A binder for this site on a winged helix family transcriptional regulator had to satisfy two kinds of chemistry at once. A tyrosine ring and a leucine offered nonpolar surface to cover, but around them lay charged side chains and backbone groups, which are costly to shield from water unless given new hydrogen-bonding partners.

The target sequence: MYLALKGNEKEEEEIIRIGDIEIIPSRYEVWAKGRQVVLTLKEYELLKFLATHPGRVFTREFLLSEIWGYDYYGGTRTVDVHVGRVRSKLDVENPVIRTVRGVGYMLEEV

The starting design, a helical minibinder of 83 residues: PPSPSEILRSIYESLRREDEEAAEALRRTAERHGFDGSDESFVRVMMAFQDALLDLAEKSDEGAEIEERAQEILREFRRARRQ

Here is the predicted structure of the unmutated complex.
């Protein structure tokens, strides 16, 4: 069990870097330009999903199912609300979560 | 420093005195997200609890105060566990 110790400089952590943000899944952390971005779990999972598929457009229905689950009762407006919160909390110019009109959302570097 | 389990129980007991619905939401959140006493599961549960609070009382002053306190507890937890 090589990775059992926390605090060791040899600890192996996945870090997803895109634009000016870093995502550290082992700690549920998001950092933007050295500032920790505080997200709810759904905001975090939505961001992480988009960031691991940069440049791909996902429909609101797909994102709702993927992040909230197939048995979630709420409507696709839930996705819109969370995208808005994530955009506001990230507060960076790069990456961008784009609204693809009539289709859904995509995250890309600029 | 208190363990993740001790902190979570302390939060739960405090909420039971103020807002029984929020306390129950925390309990259900801990079950749903698999709290196992680890640092990782505590972070996951507290972040999911923020989602639950938003669903319960989106604009109540009491809900907003509980949300802010939960965020503060999570920030302090992360600071205390500096890697």
């Amino acid at each position: 069990m090589y990775l059992a110790l926390k605090g060791n400089e040899k600890e192996e952590e996945e870090i997803i870097r895109i634009g000016d943000i870093e995502i550290i899944p082992s700690r549920y952390e998001v950092w933007a330009k050295g500032r920790q971005v505080v997200l709810t779990l759904k905001e975090y999972e939505l961001l992480k999903f988009l960031a691991t598929h940069p440049g791909r457009v996902f429909t609101r229905e797909f994102l709702l199912s993927e992040i909230w689950g197939y048995d979630y009762y709420g409507g696709t407006r839930t996705v819109d609300v969370h995208v808005g919160r994530v955009r506001s909390k990230l507060d960076v110019e790069n990456p961008v979560i784009r609204t693809v009109r009539g289709v859904g959302y995509m995250l890309e570097e600029v | 420093p208190p363990s993740p389990s001790e902190i979570l129980r302390s939060i739960y007991e405090s909420l039971r005195r103020e807002d029984e619905e929020a306390a129950e939401a925390l309990r259900r959140t801990a079950e749903r997200h698999g709290f196992d006493g680890s640092d990782e599961s505590f972070v996951r549960v507290m972040m999911a609890f923020q989602d639950a609070l938003l669903d319960l009382a989106e604009k109540s002053d009491e809900g907003a105060e509980i949300e802010e306190r939960a965020q503060e507890i999570l920030r302090e937890f992360r600071r205390a566990r500096r890697q």

All structures and effects on binding described here came from computation rather than experiment.

In the starting model, the binder's third helix supplied most of the interface. Its Glu40, Val43, Arg44 and Met47 gathered around target Tyr28, while Arg44, Met47 and Ala48 lay against target Leu41. Binder Asp51 hydrogen-bonded to target Thr40 and to the backbone of target Leu41 and Lys42. From the fourth helix, binder Arg78 reached the backbone of target Tyr28. Each trial made substitutions in the working design, meaning the best binder so far, and was judged against it.

In trial 1, Val43Phe + Arg78Ile made the modelled interface deteriorate sharply. Binder Val43 had rested on target Tyr28, whereas the larger phenylalanine found no lasting partner. Isoleucine at 78 lay against target Gln36, but its hydrocarbon side chain could not replace the arginine's hydrogen bond. Binder Arg44 also lost touch with target Leu41, and new packing on target Arg85 and Val38 evidently did not compensate. Either substitution could have been responsible.

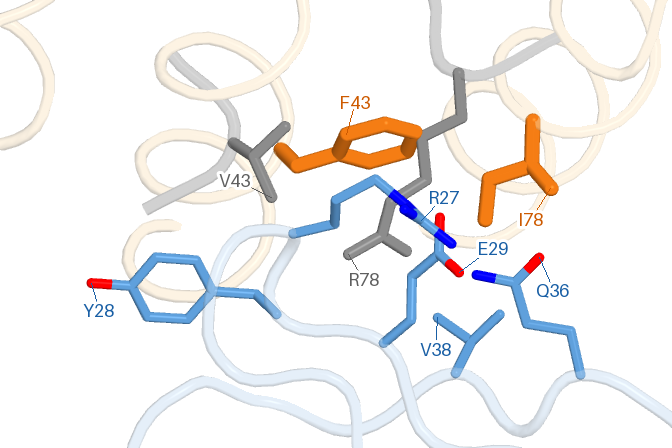
Arg78Ile and Val43Phe near target Arg27, Tyr28, Glu29, Gln36 and Val38, with old side chains in gray, new ones in orange and target residues in blue. Only one of the repeated predictions is pictured each time, with dashes for its possible hydrogen bonds; the description keeps to bonds found in a majority of the models.

Trial 2 introduced Arg44Thr + Asp51Tyr, and the modelled interface deteriorated severely. The binder could no longer be placed reliably, so there were no new contacts to interpret. A small carboxylate like that of binder Asp51 is well suited to accepting hydrogen bonds from neighbouring backbone amides, and a bulky tyrosine probably could not do the same. Shortening binder Arg44 may have added to the damage.

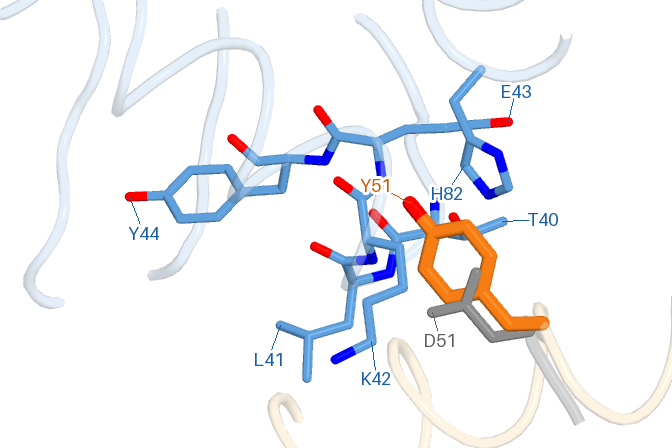
Asp51Tyr, with the variant laid onto the earlier pose, beside target Thr40, Leu41, Lys42 and their neighbours.

With His33Asp + Gln83Tyr in trial 3, the modelled interface was essentially unchanged. Position 33, in the binder's second helix, only grazed target Leu41 as either histidine or aspartate, and the last residue of the chain had no consistent partner before or after. Neither substitution was kept.

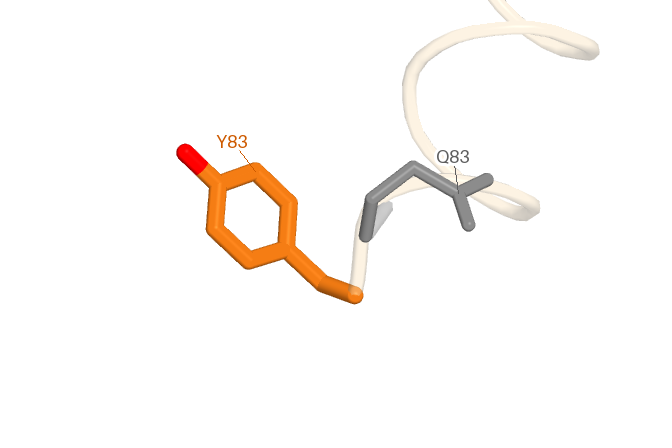
Gln83Tyr, with the old binder laid onto the new pose and no target residue near enough to draw.

The modelled interface deteriorated in trial 4, which tested Leu54Phe + Gln71Ala. Leucine 54, on the binder's third helix, had only brushed target Thr40 and Arg85, while phenylalanine packed against target Val81, His82 and Arg85. Binder position 71 stayed at the fringe of target Val38. Other contacts appeared, including a salt bridge from binder Glu67 to target Arg85, although binder Arg44 lost its packing on target Leu41. These contacts did not clearly explain the result, but they showed that touching more of the target was no guarantee of improvement.

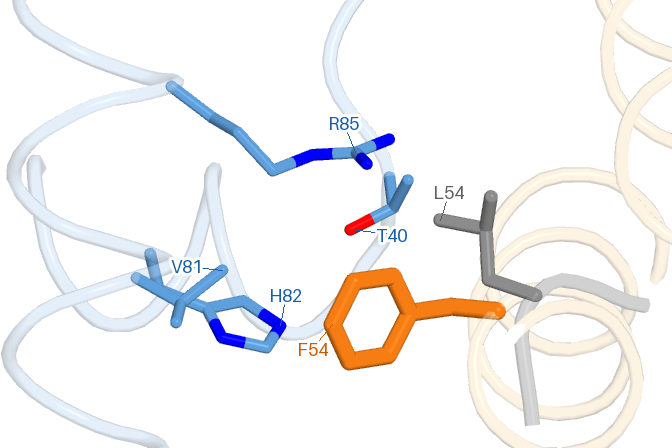
Leu54Phe beside target Thr40, Val81, His82 and Arg85.

Trial 5 made the single substitution Gly34Arg, and the modelled interface improved. This binder loop position had no stable contact with the target as either residue, so direct interactions offered no explanation. An effect on loop conformation or overall charge was possible. Arg34 became part of the working design.

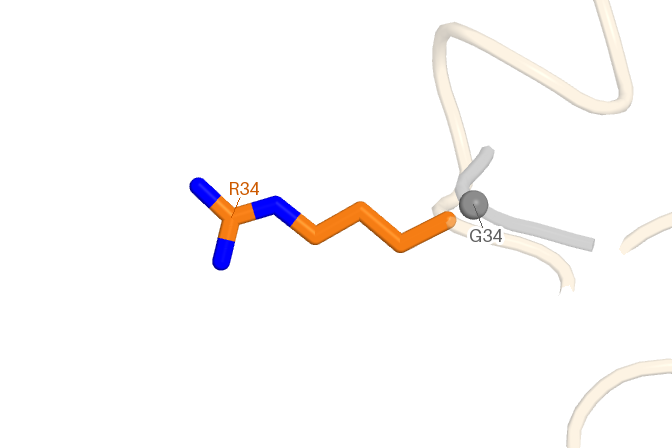
Gly34Arg, with no target residue close enough to be shown.

Under Arg44Lys + Arg78Glu, in trial 6, the modelled interface deteriorated. Lysine preserved both the positive charge at binder position 44 and the packing on target Tyr28 and Leu41. Glutamate at 78 gave up the bond to the backbone of target Tyr28, instead hydrogen-bonding to target Gln36 and touching target Val38. That exchange was the more visible cost, although the lysine was not tested alone.

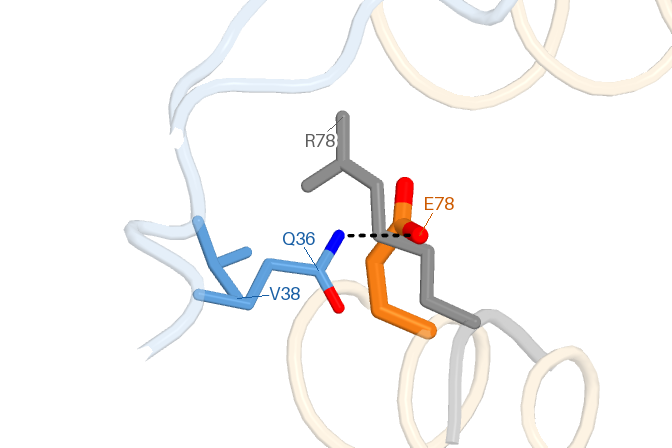
Arg78Glu near target Gln36 and Val38, with the old binder laid onto the new pose.

Trial 7 combined Pro1Met + Arg82Phe, and the modelled interface improved. The binder's first residue made no steady contact in either form. Near the end of the fourth helix, binder Arg82 had formed a salt bridge with target Glu29, a hydrogen bond with target Gln36 and a contact with target Trp31. Phenylalanine traded these for packing on target Arg27, whose long side chain can lie along an aromatic ring, and binder Arg78 gained a salt bridge to target Glu29. Removing one arginine may have freed that carboxylate for the other, but credit could not be divided between the substitutions. Both were carried forward.

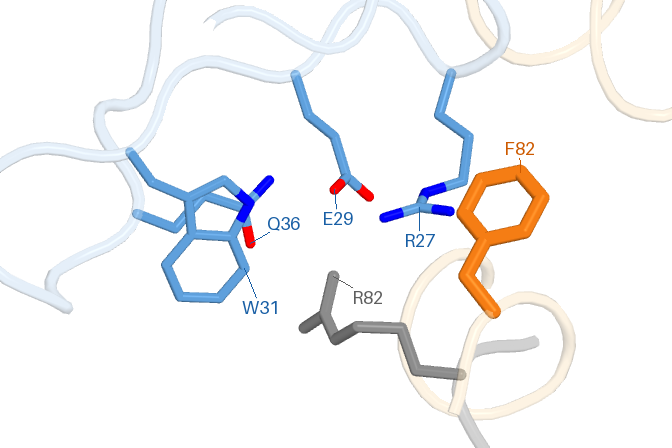
Arg82Phe among target Arg27, Glu29, Trp31 and Gln36.

Arg44Trp alone, in trial 8, caused the modelled interface to deteriorate greatly. The arginine had spanned target Tyr28 and Leu41, whereas tryptophan touched only the tyrosine. Arginine packs through a flexible hydrocarbon stem and a flat charged tip, and a rigid indole apparently could not stand in for that combination.

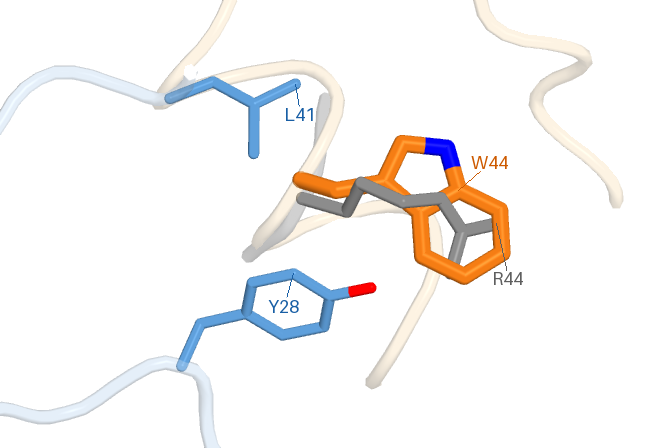
Arg44Trp next to target Tyr28 and Leu41.

In trial 9, Arg44Leu + Phe82Thr brought a large deterioration of the modelled interface. Leucine still touched target Tyr28 and Leu41, though it lacked arginine's length and charge. The small threonine lost the ring's contact with target Arg27, and binder Arg78 lost both its bond to the backbone of that residue and its salt bridge with target Glu29. The damage could have arisen on either helix.

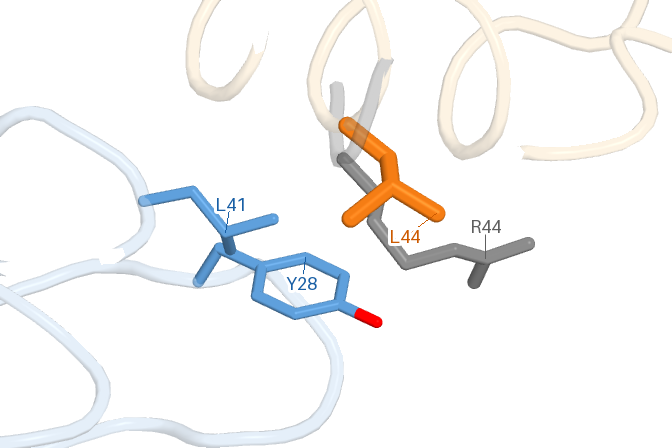
Arg44Leu with target Tyr28 and Leu41.

Trial 10 tested Leu54Glu + Arg78Leu, and the modelled interface deteriorated steeply. No dependable pose emerged. Binder Arg78 had been bonding to the backbone of target Arg27 and Tyr28 and pairing with target Glu29, none of which a leucine side chain can do. The effect of a new negative charge at binder position 54, previously at the edge of target Thr40 and Arg85, could not be separated out.

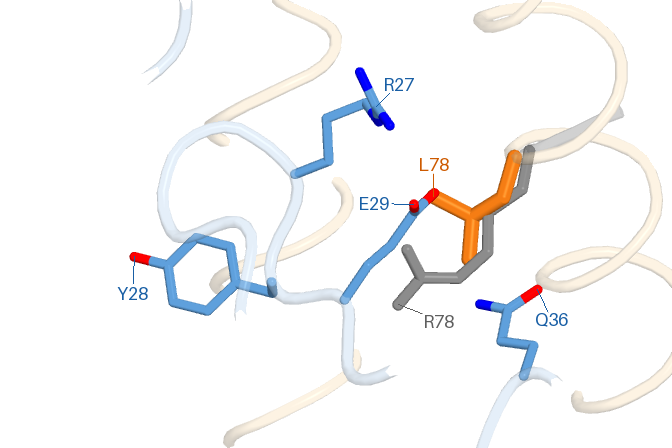
Arg78Leu, with the variant laid onto the earlier pose, near target Arg27, Tyr28, Glu29 and Gln36.

After Glu40Trp in trial 11, the modelled interface deteriorated. Binder Glu40 had helped surround target Tyr28, while the tryptophan lay against target Arg27 instead. The new contact seemingly did not repay the loss of the old one, or of a negative charge near that arginine.

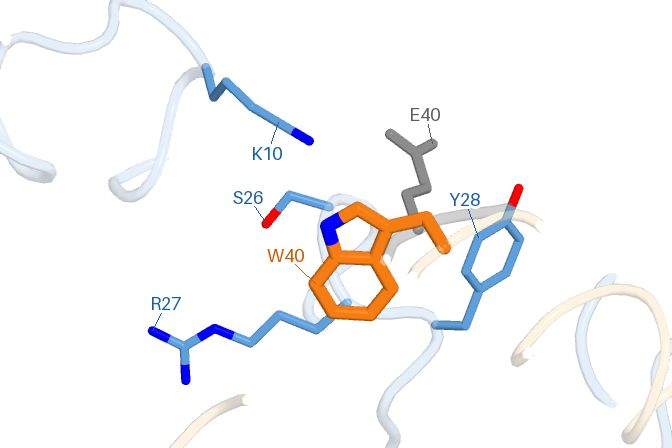
Glu40Trp near target Lys10, Ser26, Arg27 and Tyr28.

Trial 12 paired Arg44Leu + Ala48Gly, and the modelled interface deteriorated markedly. Leucine again kept contact with target Tyr28 and Leu41, but glycine, lacking alanine's methyl group, scarcely reached target Leu41. Glycine also tends to destabilize helices. Both effects were plausible costs, although the leucine shared with trial 9 remained equally suspect.

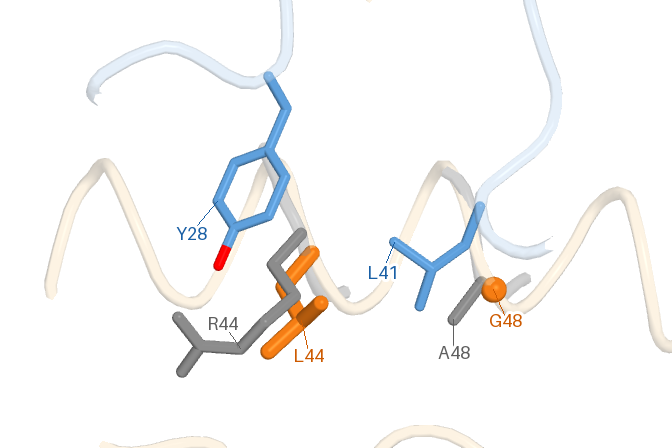
Arg44Leu and Ala48Gly beside target Tyr28 and Leu41.

With Gln71Met + Phe82Glu, trial 13 saw the modelled interface deteriorate. Methionine lost the glutamine's faint contact with target Val38, and glutamate lost the phenylalanine's packing on target Arg27. Binder Arg78, although unchanged, let go of the target backbone and of target Glu29. Together with trial 9, this suggested that the residue at binder position 82 influenced the arginine one helical turn away.

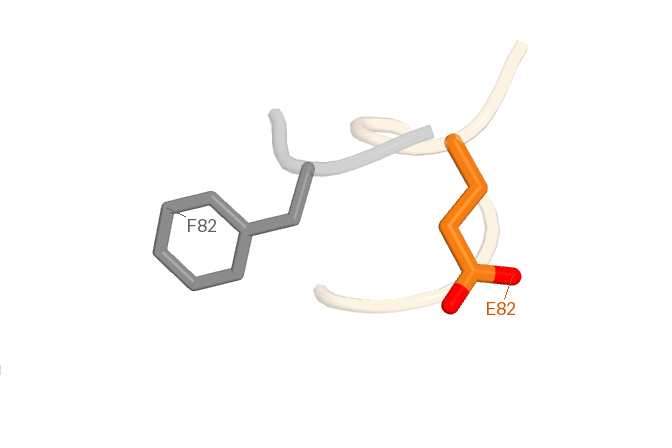
Phe82Glu, with the old binder laid onto the new pose and no target residue within drawing range.

Trial 14 made only Arg78His, and the modelled interface deteriorated sharply. Histidine hydrogen-bonded to target Glu29 and packed on it and on target Gln36, while binder Arg75 gained contact with target Val38. The salt bridge and the bonds to the backbone of target Arg27 and Tyr28 were gone, probably because histidine is shorter and mostly uncharged.

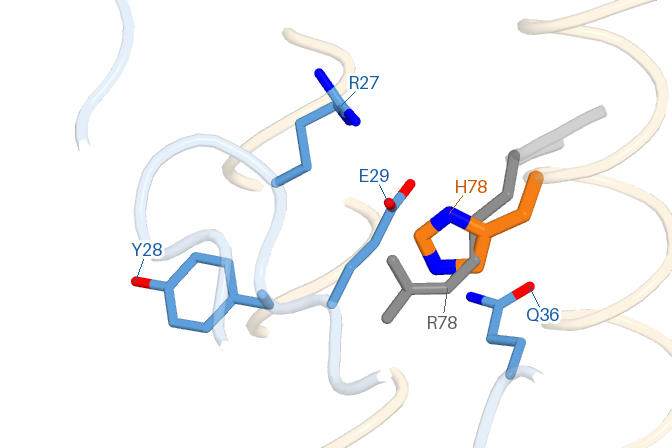
Arg78His alongside target Arg27, Tyr28, Glu29 and Gln36.

A severe deterioration of the modelled interface followed Val43Trp in trial 15. The compact valine had sat against target Tyr28, and with tryptophan the model found no trustworthy arrangement of the complex. The likeliest reading, consistent with the phenylalanine of trial 1, was that this position had too little room for an aromatic ring.

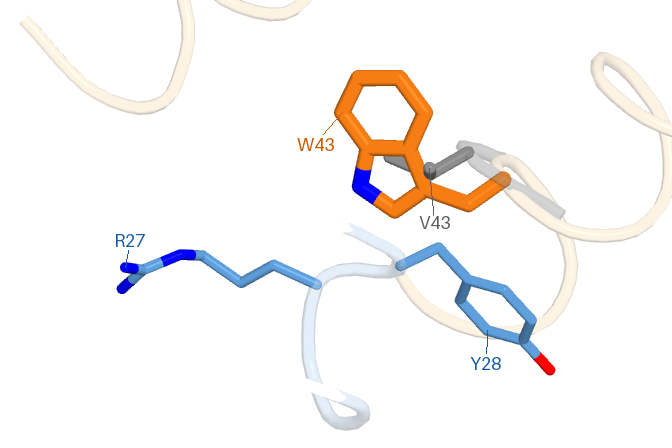
Val43Trp near target Arg27 and Tyr28.

In trial 16, Arg78Asn made the modelled interface deteriorate greatly. In place of the arginine's backbone bonds and salt bridge, asparagine managed only a glancing contact with target Glu29. Asparagine can donate hydrogen bonds, so polarity alone appeared insufficient without arginine's reach and charge.

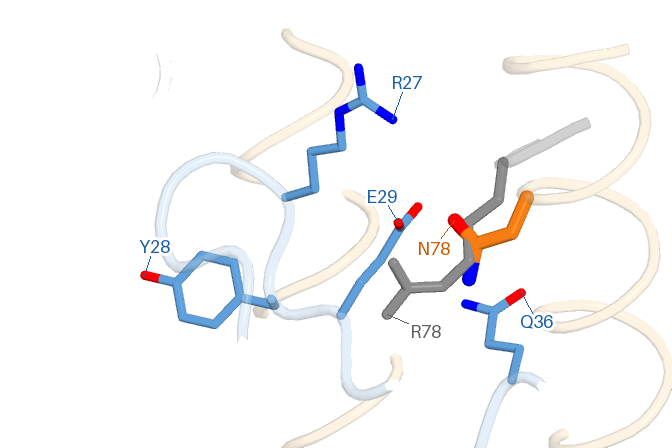
Arg78Asn with target Arg27, Tyr28, Glu29 and Gln36.

Trial 17 tried Val43Ile + Arg78Met, and the modelled interface again deteriorated by a wide margin. Isoleucine retained the contact with target Tyr28. Methionine was long enough to lie against target Glu29 but made none of the arginine's polar interactions, and binder Asp51 lost its packing on target Thr40. Length alone thus seemed inadequate at 78 as well, though the bulkier isoleucine may have contributed.

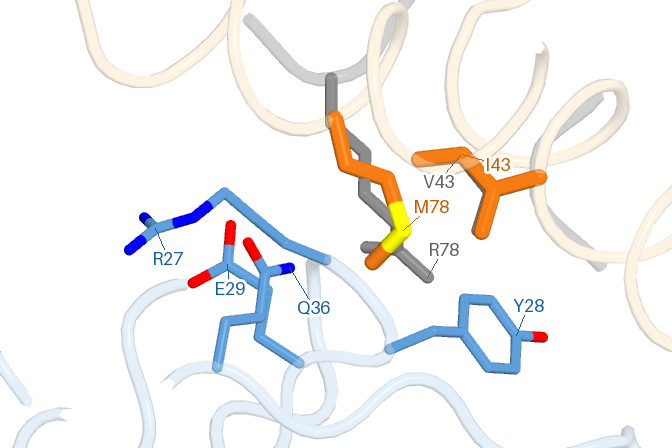
Arg78Met and Val43Ile near target Arg27, Tyr28, Glu29 and Gln36.

With Gln50Leu + Phe82Tyr in trial 18, the modelled interface improved. Leucine on the third helix packed on target Thr40 as glutamine had, perhaps offering a better match to the threonine's methyl group, and tyrosine kept an aromatic ring on target Arg27. Elsewhere, binder Leu54 settled against target Arg85, binder Glu58 formed a salt bridge with that same arginine, and binder Arg75 met target Val38. Binder Arg78 lost its links to target Arg27 and Glu29 but held the backbone of target Tyr28. Both substitutions were kept, their separate contributions unknown.

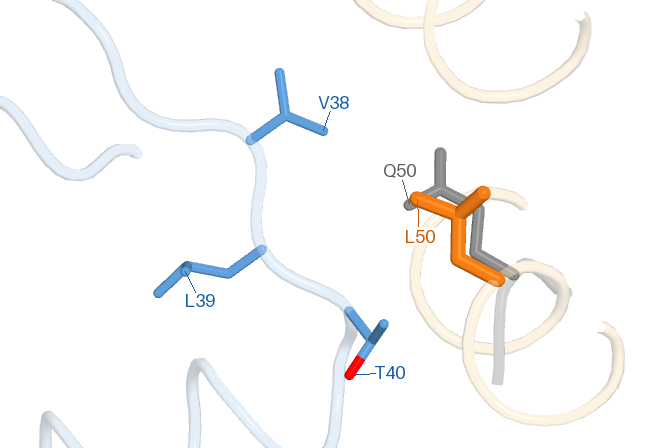
Gln50Leu beside target Val38, Leu39 and Thr40.

That design was the best overall. It differed from the start by Pro1Met + Gly34Arg + Gln50Leu + Arg82Tyr, and its modelled interface was greatly improved and confidently predicted.

The final sequence: MPSPSEILRSIYESLRREDEEAAEALRRTAERHRFDGSDESFVRVMMAFLDALLDLAEKSDEGAEIEERAQEILREFRRARYQ

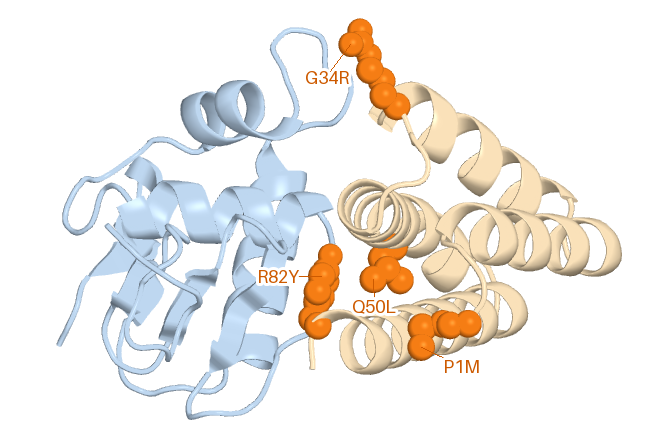
The whole final complex, with the target in pale blue, the binder in pale orange and side chains that differ from the start as orange spheres.

For this target, the predictions favored a helix fitted closely around target Tyr28 and Leu41, with glutamate at binder position 40, a compact valine at 43, arginine at 44 and alanine at 48. Binder Met47, never varied, lay at the centre of that patch, and binder Asp51 supplied hydrogen bonds to the adjoining target backbone. On the fourth helix they favored arginine at 78, whose bond to the backbone of target Tyr28 persisted in every working design. The gains came with arginine at binder position 34 and, in paired substitutions, with an aromatic ring at 82, leucine at 50 and methionine at 1. The predictions disfavored large aromatics at binder positions 40, 43 and 44, every tested replacement of Arg44 or Arg78, and the pairs that removed Asp51, Ala48, Leu54 or the ring at 82.